Interviewer: A lone tryptophan on a loop stands out in this site, among helix and strand residues that mix charge with hydrophobic surface. The target is the [ribosomal protein bS18]-alanine N-acetyltransferase from Nocardioides, and the design is a 77-residue helical minibinder.

The target sequence: MSLRAYEASDLPALVALERDAFADDAWSADALAELVATEGRRLVVEERDGAVVGYVLTGLAGDFVDLLRIAVTPTARRGGVASRVLDAAVQAAAGDGADRMLLEVSEANTGAHAFYLRHGFAEIDRHAGYYRDGSTALVMMRELPTPERMDP

The starting binder: MSVERMYRELRRDLVEWREEARREGDREGVVLFSHLLRYLDQVFRVYRKSGDADDHGARIRVIRAIALLYLREAARR

A model of the two together, with the target as the first chain:
Amino acid sequence: MSLRAYEASDLPALVALERDAFADDAWSADALAELVATEGRRLVVEERDGAVVGYVLTGLAGDFVDLLRIAVTPTARRGGVASRVLDAAVQAAAGDGADRMLLEVSEANTGAHAFYLRHGFAEIDRHAGYYRDGSTALVMMRELPTPERMDP
Amino acid sequence: MSVERMYRELRRDLVEWREEARREGDREGVVLFSHLLRYLDQVFRVYRKSGDADDHGARIRVIRAIALLYLREAARR
């Protein structure tokens, strides 16, 4: 099965994936290690044939969850990896009791913006000119499925 | 916009919001703002190592959005 929780032994694979996916914007090994060690963080990987092909990192904060990053190795991008890791993160966050997920994306990143729209995110705020390239920062939010309210 | 300025302003606001929550007996708010303060400090620490203003500015803005959403909902109760 391809989806699983992060393990410390994955760190070298995640560093390599970051370099392949983000180049100069890649997170370093030290940054990744610190991010995953922070309280409330969850990192889910998709593994295929013994290799990590994508991941999602989230941070739980009460009833909210911050989606920090989805990363997919360039050679696997047409295979639905981003959708599967996002769905796993949504289910995990709902299981943790969160009912909303938030993120920020540059308006110039039209592929990611469209991807988040397709996955139920909607813009709730924007900040013109906040990125170094002059692009607008879009804050997006979606509701998460919540367990039916039940007396236990 | 300077990441340093965003950090300092939001940190001050979170501390004040946590103190207000404490005074009002809002335990959920105290827990949330304490978590957000730890998250914010980590974001800034990583920023100082990387210098990636776009990524870390985004994290700070999401943290503020979460806090403001909580405050609006708490005011409705």
């Amino acid at each position: 099965m391809s989806l699983r929780a992060y393990e410390a032994s994955d760190l070298p694979a995640l560093v390599a994936l970051e370099r392949d996916a983000f180049a100069d914007d890649a997170w370093s090994a030290d940054a990744l290690a610190e991010l995953v060690a922070t309280e409330g963080r969850r990192l889910v990987v998709e593994e295929r044939d013994g290799a990590v092909v994508g991941y999602v990192l989230t941070g739980l904060a009460g009833d909210f969850v911050d989606l920090l990053r989805i990363a997919v190795t360039p050679t696997a991008r047409r295979g639905g990896v981003a959708s599967r890791v996002l769905d796993a993160a949504v289910q995990a966050a709902a299981g943790d009791g969160a009912d909303r997920m938030l993120l920020e994306v540059s308006e110039a990143n039209t592929g990611a913006h469209a991807f988040y729209l397709r996955h139920g995110f909607a813009e709730i705020d924007r900040h013109a000119g906040y990125y170094r390239d002059g692009s607008t920062a879009l804050v997006m939010m979606r509701e998460l499925p919540t367990p039916e309210r039940m007396d236990p | 916009m300077s990441v340093e300025r965003m950090y300092r302003e939001l940190r001050r606001d979170l501390v004040e919001w946590r103190e207000e929550a404490r005074r009002e007996g809002d335990r959920e708010g105290v827990v949330l703002f304490s978590h957000l303060l730890r998250y914010l400090d980590q974001v800034f620490r990583v920023y100082r190592k990387s210098g990636d203003a776009d990524d870390h500015g985004a994290r700070i803005r999401v943290i503020r959005a979460i806090a403001l959403l909580y405050l609006r909902e708490a005011a409705r109760r």

What kind of evidence do we have?

Designer: Every structure and binding outcome here comes from computation, not measurement. Each variant is compared with the working design, meaning the best binder sequence so far.

Interviewer: What does Gln42→Arg do in the binder's second helix?

Designer: It ranks lower. Glutamine rests against target Thr38 and hydrogen-bonds to Arg41. Arginine keeps the Thr38 contact but bonds to the target's Glu39 backbone instead, and binder Asp55 loses its hydrogen bond to that tryptophan, Trp27. Extra positive charge near Arg41 may be unwelcome.

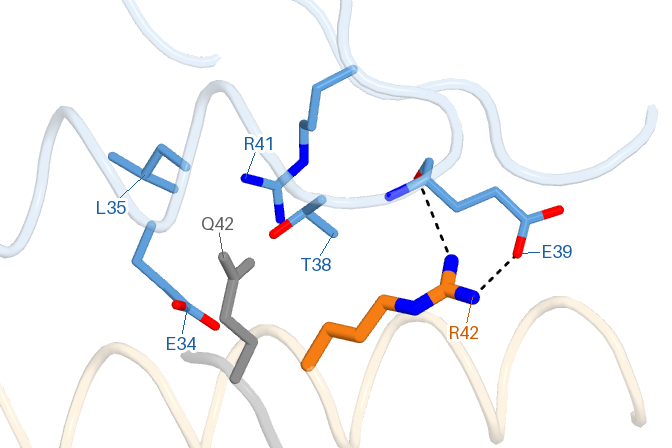
Gln42→Arg, with the old side chain gray, the new one orange, and target residues including Thr38, Glu39 and Arg41 blue. Only one of the repeated predictions is pictured each time, with dashes for its possible hydrogen bonds; the text follows the consensus of the predictions, so the two can differ.

Interviewer: And Arg59→Lys, in the third helix?

Designer: That is a large predicted loss. Arginine forms a salt bridge with target Asp66 and lies against Leu68, whereas the lysine variant cannot be placed reliably. Charge alone seems insufficient, and arginine's reach and broad hydrogen-bonding tip may matter.

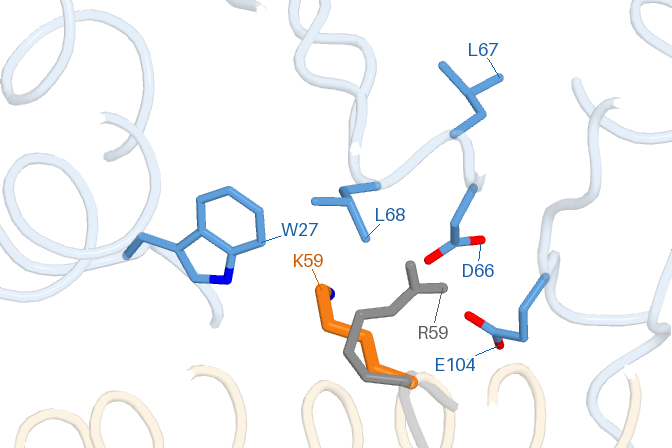
Arg59→Lys beside target Asp66, Leu68 and Glu104.

Interviewer: How about Ser50→Thr, at the end of the second helix?

Designer: It is predicted to improve binding and joins the working design. Serine has no steady partner, while threonine meets Ala31 on a target helix. The added methyl probably supplies useful packing, although the hydrogen bond from binder Asp55 to target Trp27 is lost.

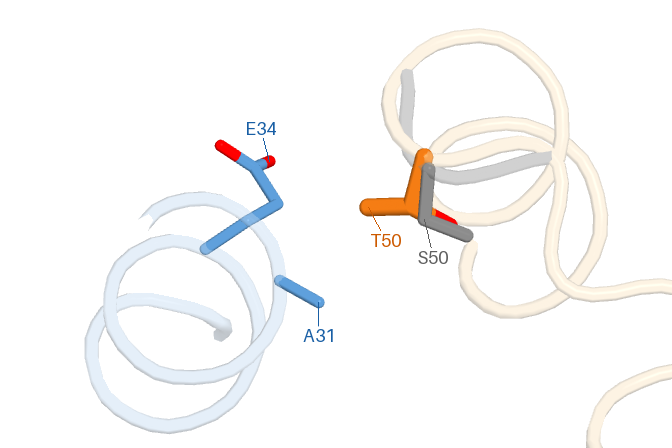
Ser50→Thr near target Ala31 and Glu34, with the old binder laid onto the new pose.

Interviewer: What happens with Arg59→Pro?

Designer: It is a poorer predicted binder. Proline still touches target Leu68 but gives up both the packing and the salt bridge with Asp66. That loss is a likely cause, and proline may also strain the helix.

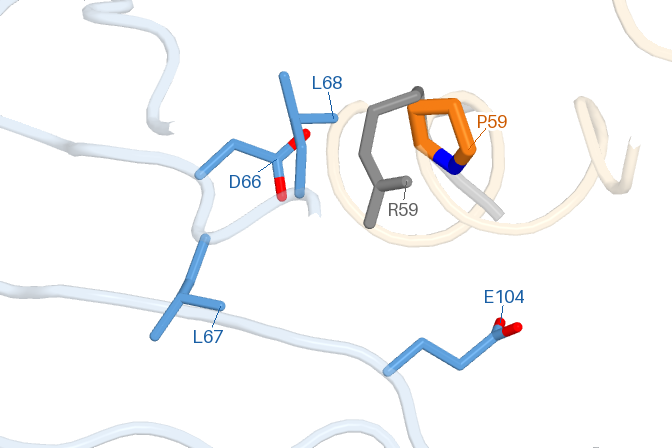
Arg59→Pro with target Asp66, Leu67 and Leu68.

Interviewer: And Arg59→Phe?

Designer: It ranks far lower, with no trustworthy bound arrangement. An aromatic ring offers bulk but cannot replace the salt bridge to target Asp66. All three replacements suggest a specific need for arginine, though the contacts don't explain why proline costs less.

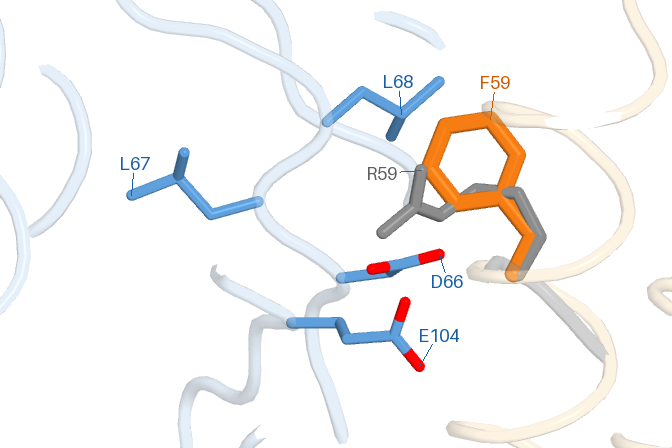
Arg59→Phe near target Asp66 and Leu68, with the variant laid onto the earlier design's pose.

Interviewer: One turn along that helix, what about Val62→Ile?

Designer: The ranking is about the same, so valine stays. Both side chains sit against target Leu102 and Leu103. Isoleucine also reaches target Asp66, but binder Asp55 stops packing against Trp27, and the changes may offset each other.

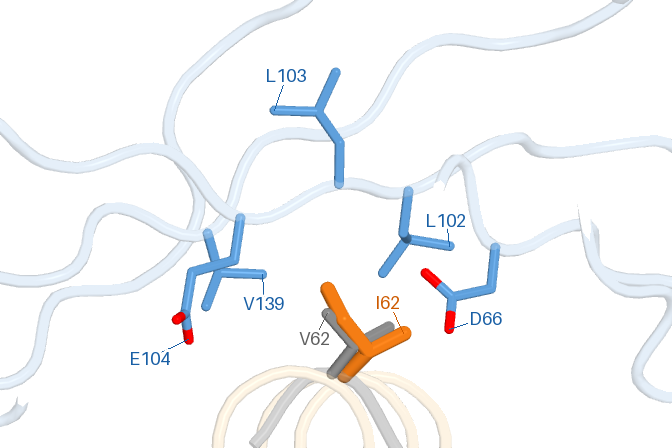
Val62→Ile among target Asp66, Leu102 and Leu103.

Interviewer: Another turn along, how does Ile66→Val fare?

Designer: It is superior by the score and is carried forward with Thr50. Valine keeps isoleucine's partners, target Phe64 and Leu102. Binder Leu36 replaces Leu32 against Phe64, while binder Tyr39 and Val46 lose touch with target Gly59 and Leu35, respectively. The smaller side chain may let the helices settle differently, but the contacts give no clear cause.

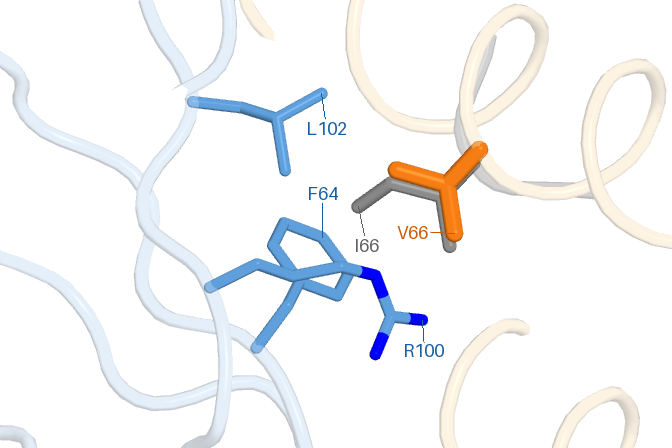
Ile66→Val beside target Phe64, Arg100 and Leu102.

Interviewer: What about Arg72→Ile, near the binder's C-terminus?

Designer: The prediction hardly moves, and the swap is left out. Arginine only grazes target Ile124, and isoleucine finds no stable contact. Binder Tyr39 and Val46 regain target Gly59 and Leu35 without evident benefit.

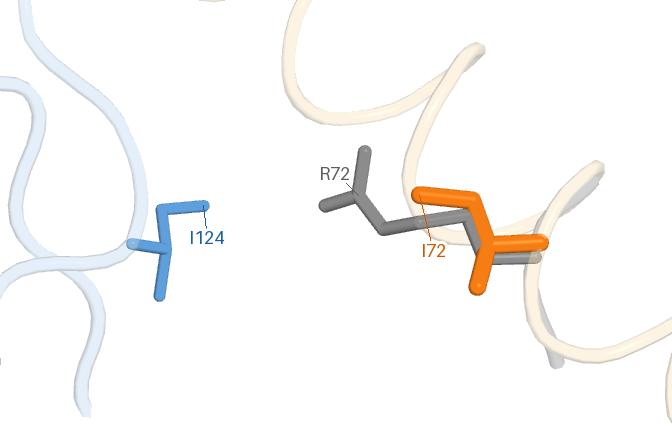
Arg72→Ile with target Ile124.

Interviewer: What does Val62→Leu give?

Designer: A predicted loss. Leucine retains target Leu102 and Leu103 and adds Phe64 and Asp66, so touching more residues is no guarantee of a better fit. Since isoleucine is tolerated, this spot may prefer a side chain that branches next to the backbone, as valine and isoleucine do.

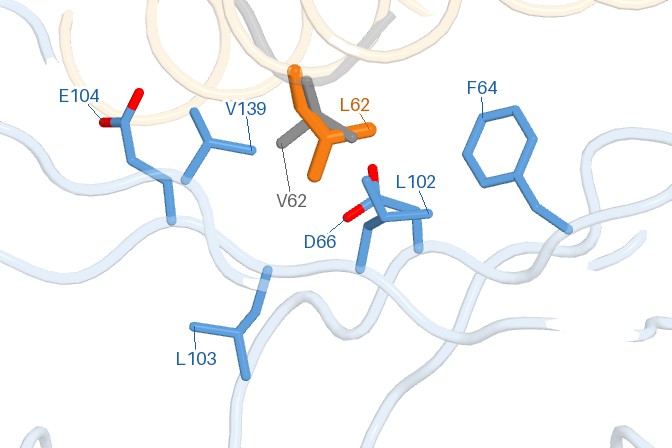
Val62→Leu among target Phe64, Asp66, Leu102 and Leu103.

Interviewer: And Leu36→Ile, in the second helix?

Designer: It ties roughly with the working design, which keeps leucine. Either residue covers target Phe64, so both shapes appear acceptable. Binder Tyr39, Val46 and Arg61 pick up target Gly59, Leu35 and Ala137, respectively, without lifting the rank.

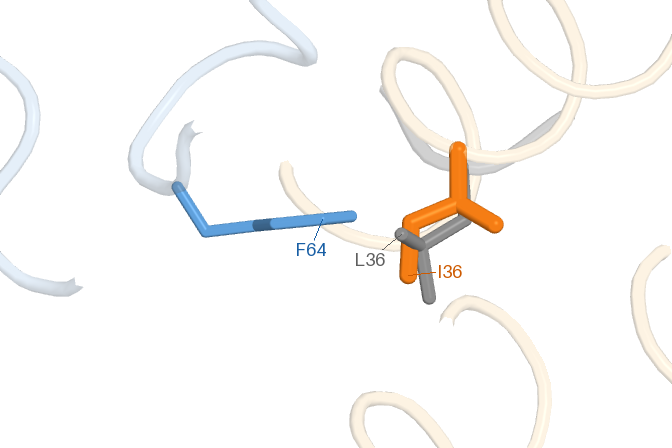
Leu36→Ile next to target Phe64.

Interviewer: Where does Thr50→Ile land?

Designer: It is far inferior by the score. Threonine now lies against target Ala31 and Glu34, and isoleucine keeps both and adds Leu35, so the contacts alone don't explain the drop. Perhaps serine underfills the space while isoleucine crowds it, or the hydroxyl matters beside the charged Glu34.

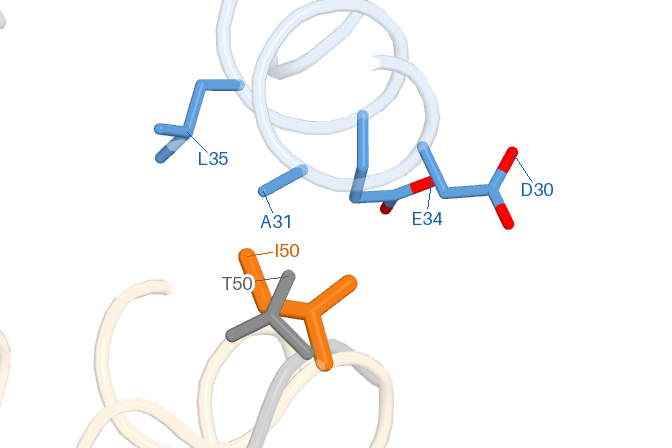
Thr50→Ile beside target Ala31, Glu34 and Leu35.

Interviewer: What about Ala58→Phe, in the third helix?

Designer: It is predicted to impair binding severely. Alanine sits against Glu104 on a target strand, and with phenylalanine the binder's placement becomes uncertain. A space that suits a methyl group probably cannot hold a ring.

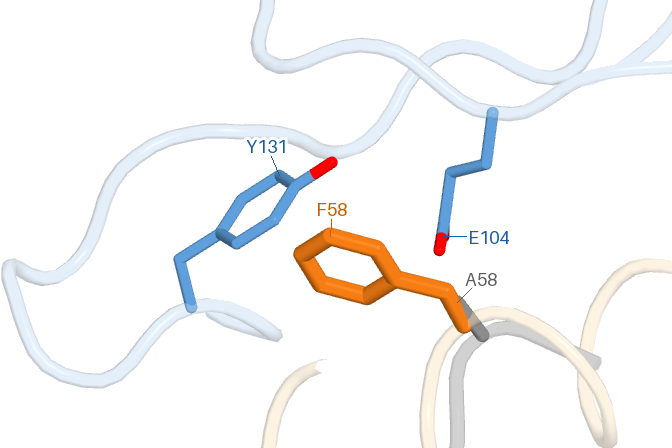
Ala58→Phe near target Glu104 and Tyr131.

Interviewer: And Asp54→Tyr, at the start of that helix?

Designer: There is little predicted change, and aspartate stays. Its salt bridge with Arg132 on a target loop disappears, and tyrosine finds no lasting partner. Binder Asp52 also loses a hydrogen bond to target Trp27, so neither interaction looks essential.

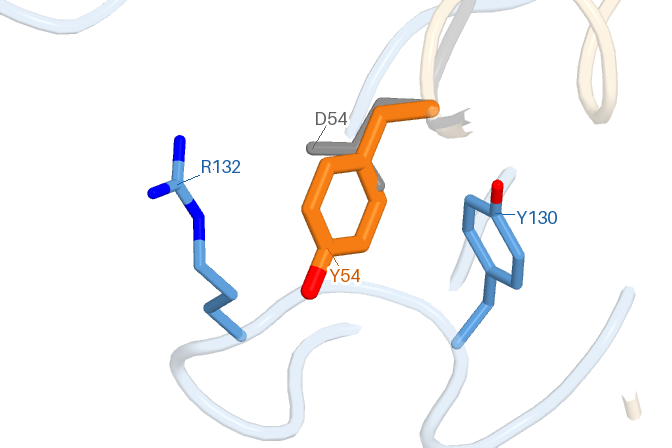
Asp54→Tyr with target Tyr130 and Arg132.

Interviewer: How does Ala65→Glu do, midway along the same helix?

Designer: It is a much poorer predicted binder. Alanine nestles against target Asp125 and Val139, while the glutamate variant has no dependable pose. A longer, negative side chain beside Asp125 plausibly brings both crowding and repulsion.

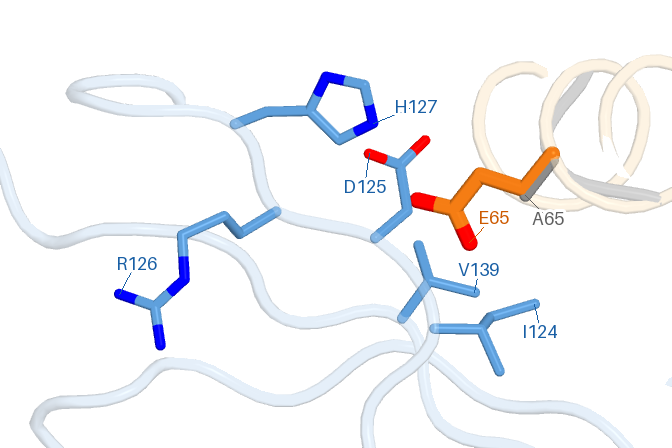
Ala65→Glu near target Ile124, Asp125 and Val139, with the variant laid onto the earlier design's pose.

Interviewer: What comes of Asp54→Trp?

Designer: It ranks about level and is not kept. Tryptophan trades the salt bridge with target Arg132 for packing against Tyr130 and Tyr131, and binder Asp52 again loses its bond to Trp27. With three different side chains faring alike, position 54 looks permissive.

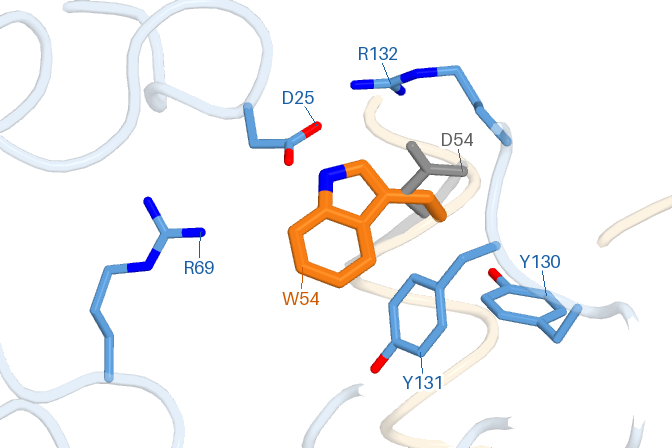
Asp54→Trp among target Tyr130, Tyr131 and Arg132.

Interviewer: And Asp52→Leu, in the loop between the second and third helices?

Designer: That is a predicted gain, and it enters the working design. Aspartate hydrogen-bonds to target Trp27, whereas leucine packs against it. Binder Asp55 now packs against and hydrogen-bonds to Trp27, and forms a salt bridge with target Arg69. Leucine seems to supply the hydrophobic surface that suits an indole ring, leaving the polar role to Asp55.

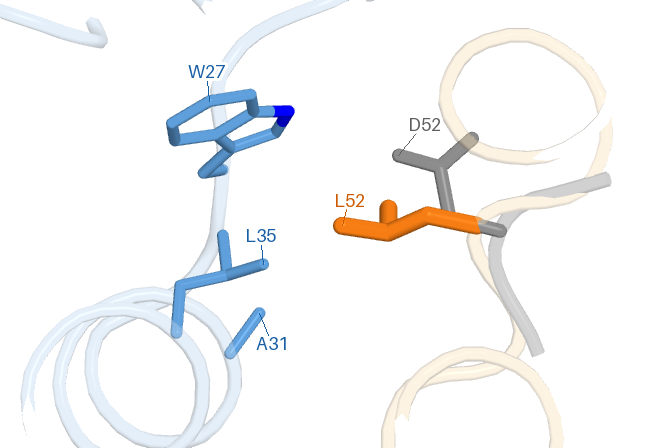
Asp52→Leu beside target Trp27, Ala31 and Leu35.

Interviewer: What is the result of Ala65→Arg?

Designer: It ranks lower. Arginine keeps alanine's current neighbours, target Ile124, Asp125 and Val139, and adds a salt bridge to Asp125. Binder Gln42 gains a hydrogen bond to target Arg41 and binder Val46 touches Leu35, but binder Leu69 comes away from target Met141. Long side chains of either charge fall short of alanine, which suggests that size matters here.

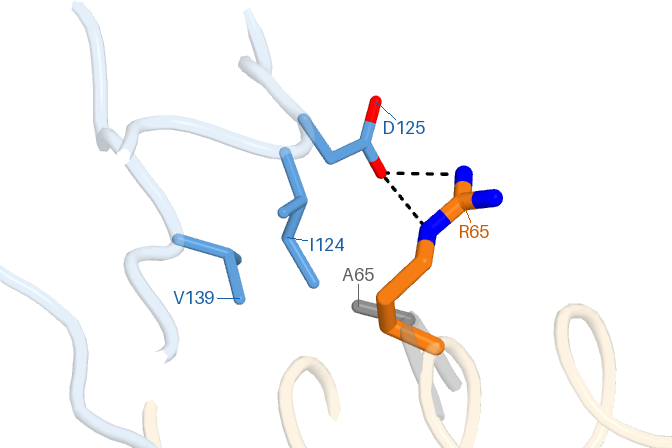
Ala65→Arg with target Ile124, Asp125 and Val139.

Interviewer: And Lys49→Arg, in the second helix?

Designer: Predicted binding is essentially unchanged, so lysine remains. Both residues lie against target Glu34 and form a salt bridge with it. Unlike position 59, this one appears to accept either positive side chain.

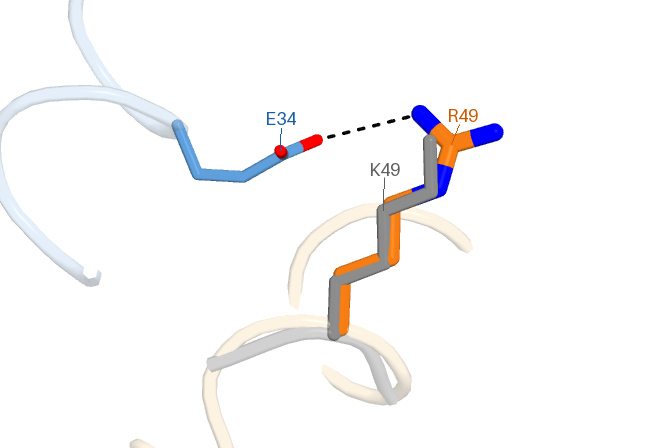
Lys49→Arg next to target Glu34.

Interviewer: Which design ranks highest overall?

Designer: The one carrying Ser50→Thr/Asp52→Leu/Ile66→Val. It is a far better predicted binder than the start, and its interface is modelled with confidence.

Its sequence is: MSVERMYRELRRDLVEWREEARREGDREGVVLFSHLLRYLDQVFRVYRKTGLADDHGARIRVIRAVALLYLREAARR

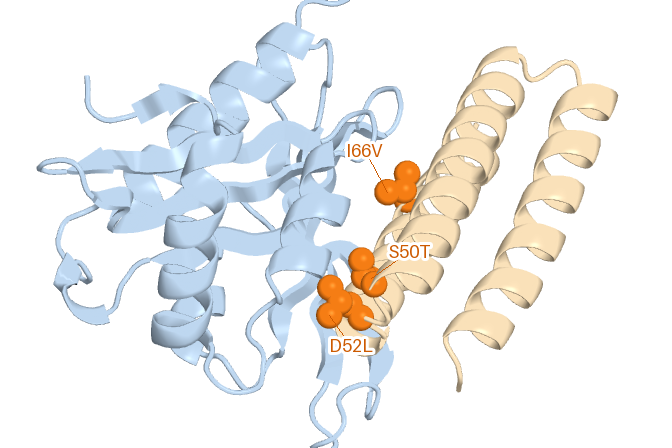
The final complex, with the target pale blue, the binder pale orange, and the Ser50→Thr/Asp52→Leu/Ile66→Val side chains as orange spheres.

Interviewer: So what does this target want from a binder?

Designer: The predictions favor compact side chains where the third helix crosses the target's strands: Ala58 against Glu104, valine or isoleucine at 62 against Leu102 and Leu103, Ala65 against Asp125 and Val139, and Val66 against Phe64 and Leu102. They also favor binder Thr50 against target Ala31, and binder Leu52 on target Trp27, with Asp55 providing the hydrogen bond.

Among the charged positions, they favor arginine specifically at 59 for target Asp66, and either lysine or arginine at 49 for target Glu34. Binder Tyr39 and Arg61 also engage target Asp66 and Glu104, respectively, though no swap tests them. Binder positions 36, 54 and 72 tolerate the replacements tried.

The predictions argue against replacing Arg59, adding bulk at 58 or 65, or placing arginine at 42, isoleucine at 50 or leucine at 62. On this surface, a side chain's fit appears to count for more than the extra contacts it makes.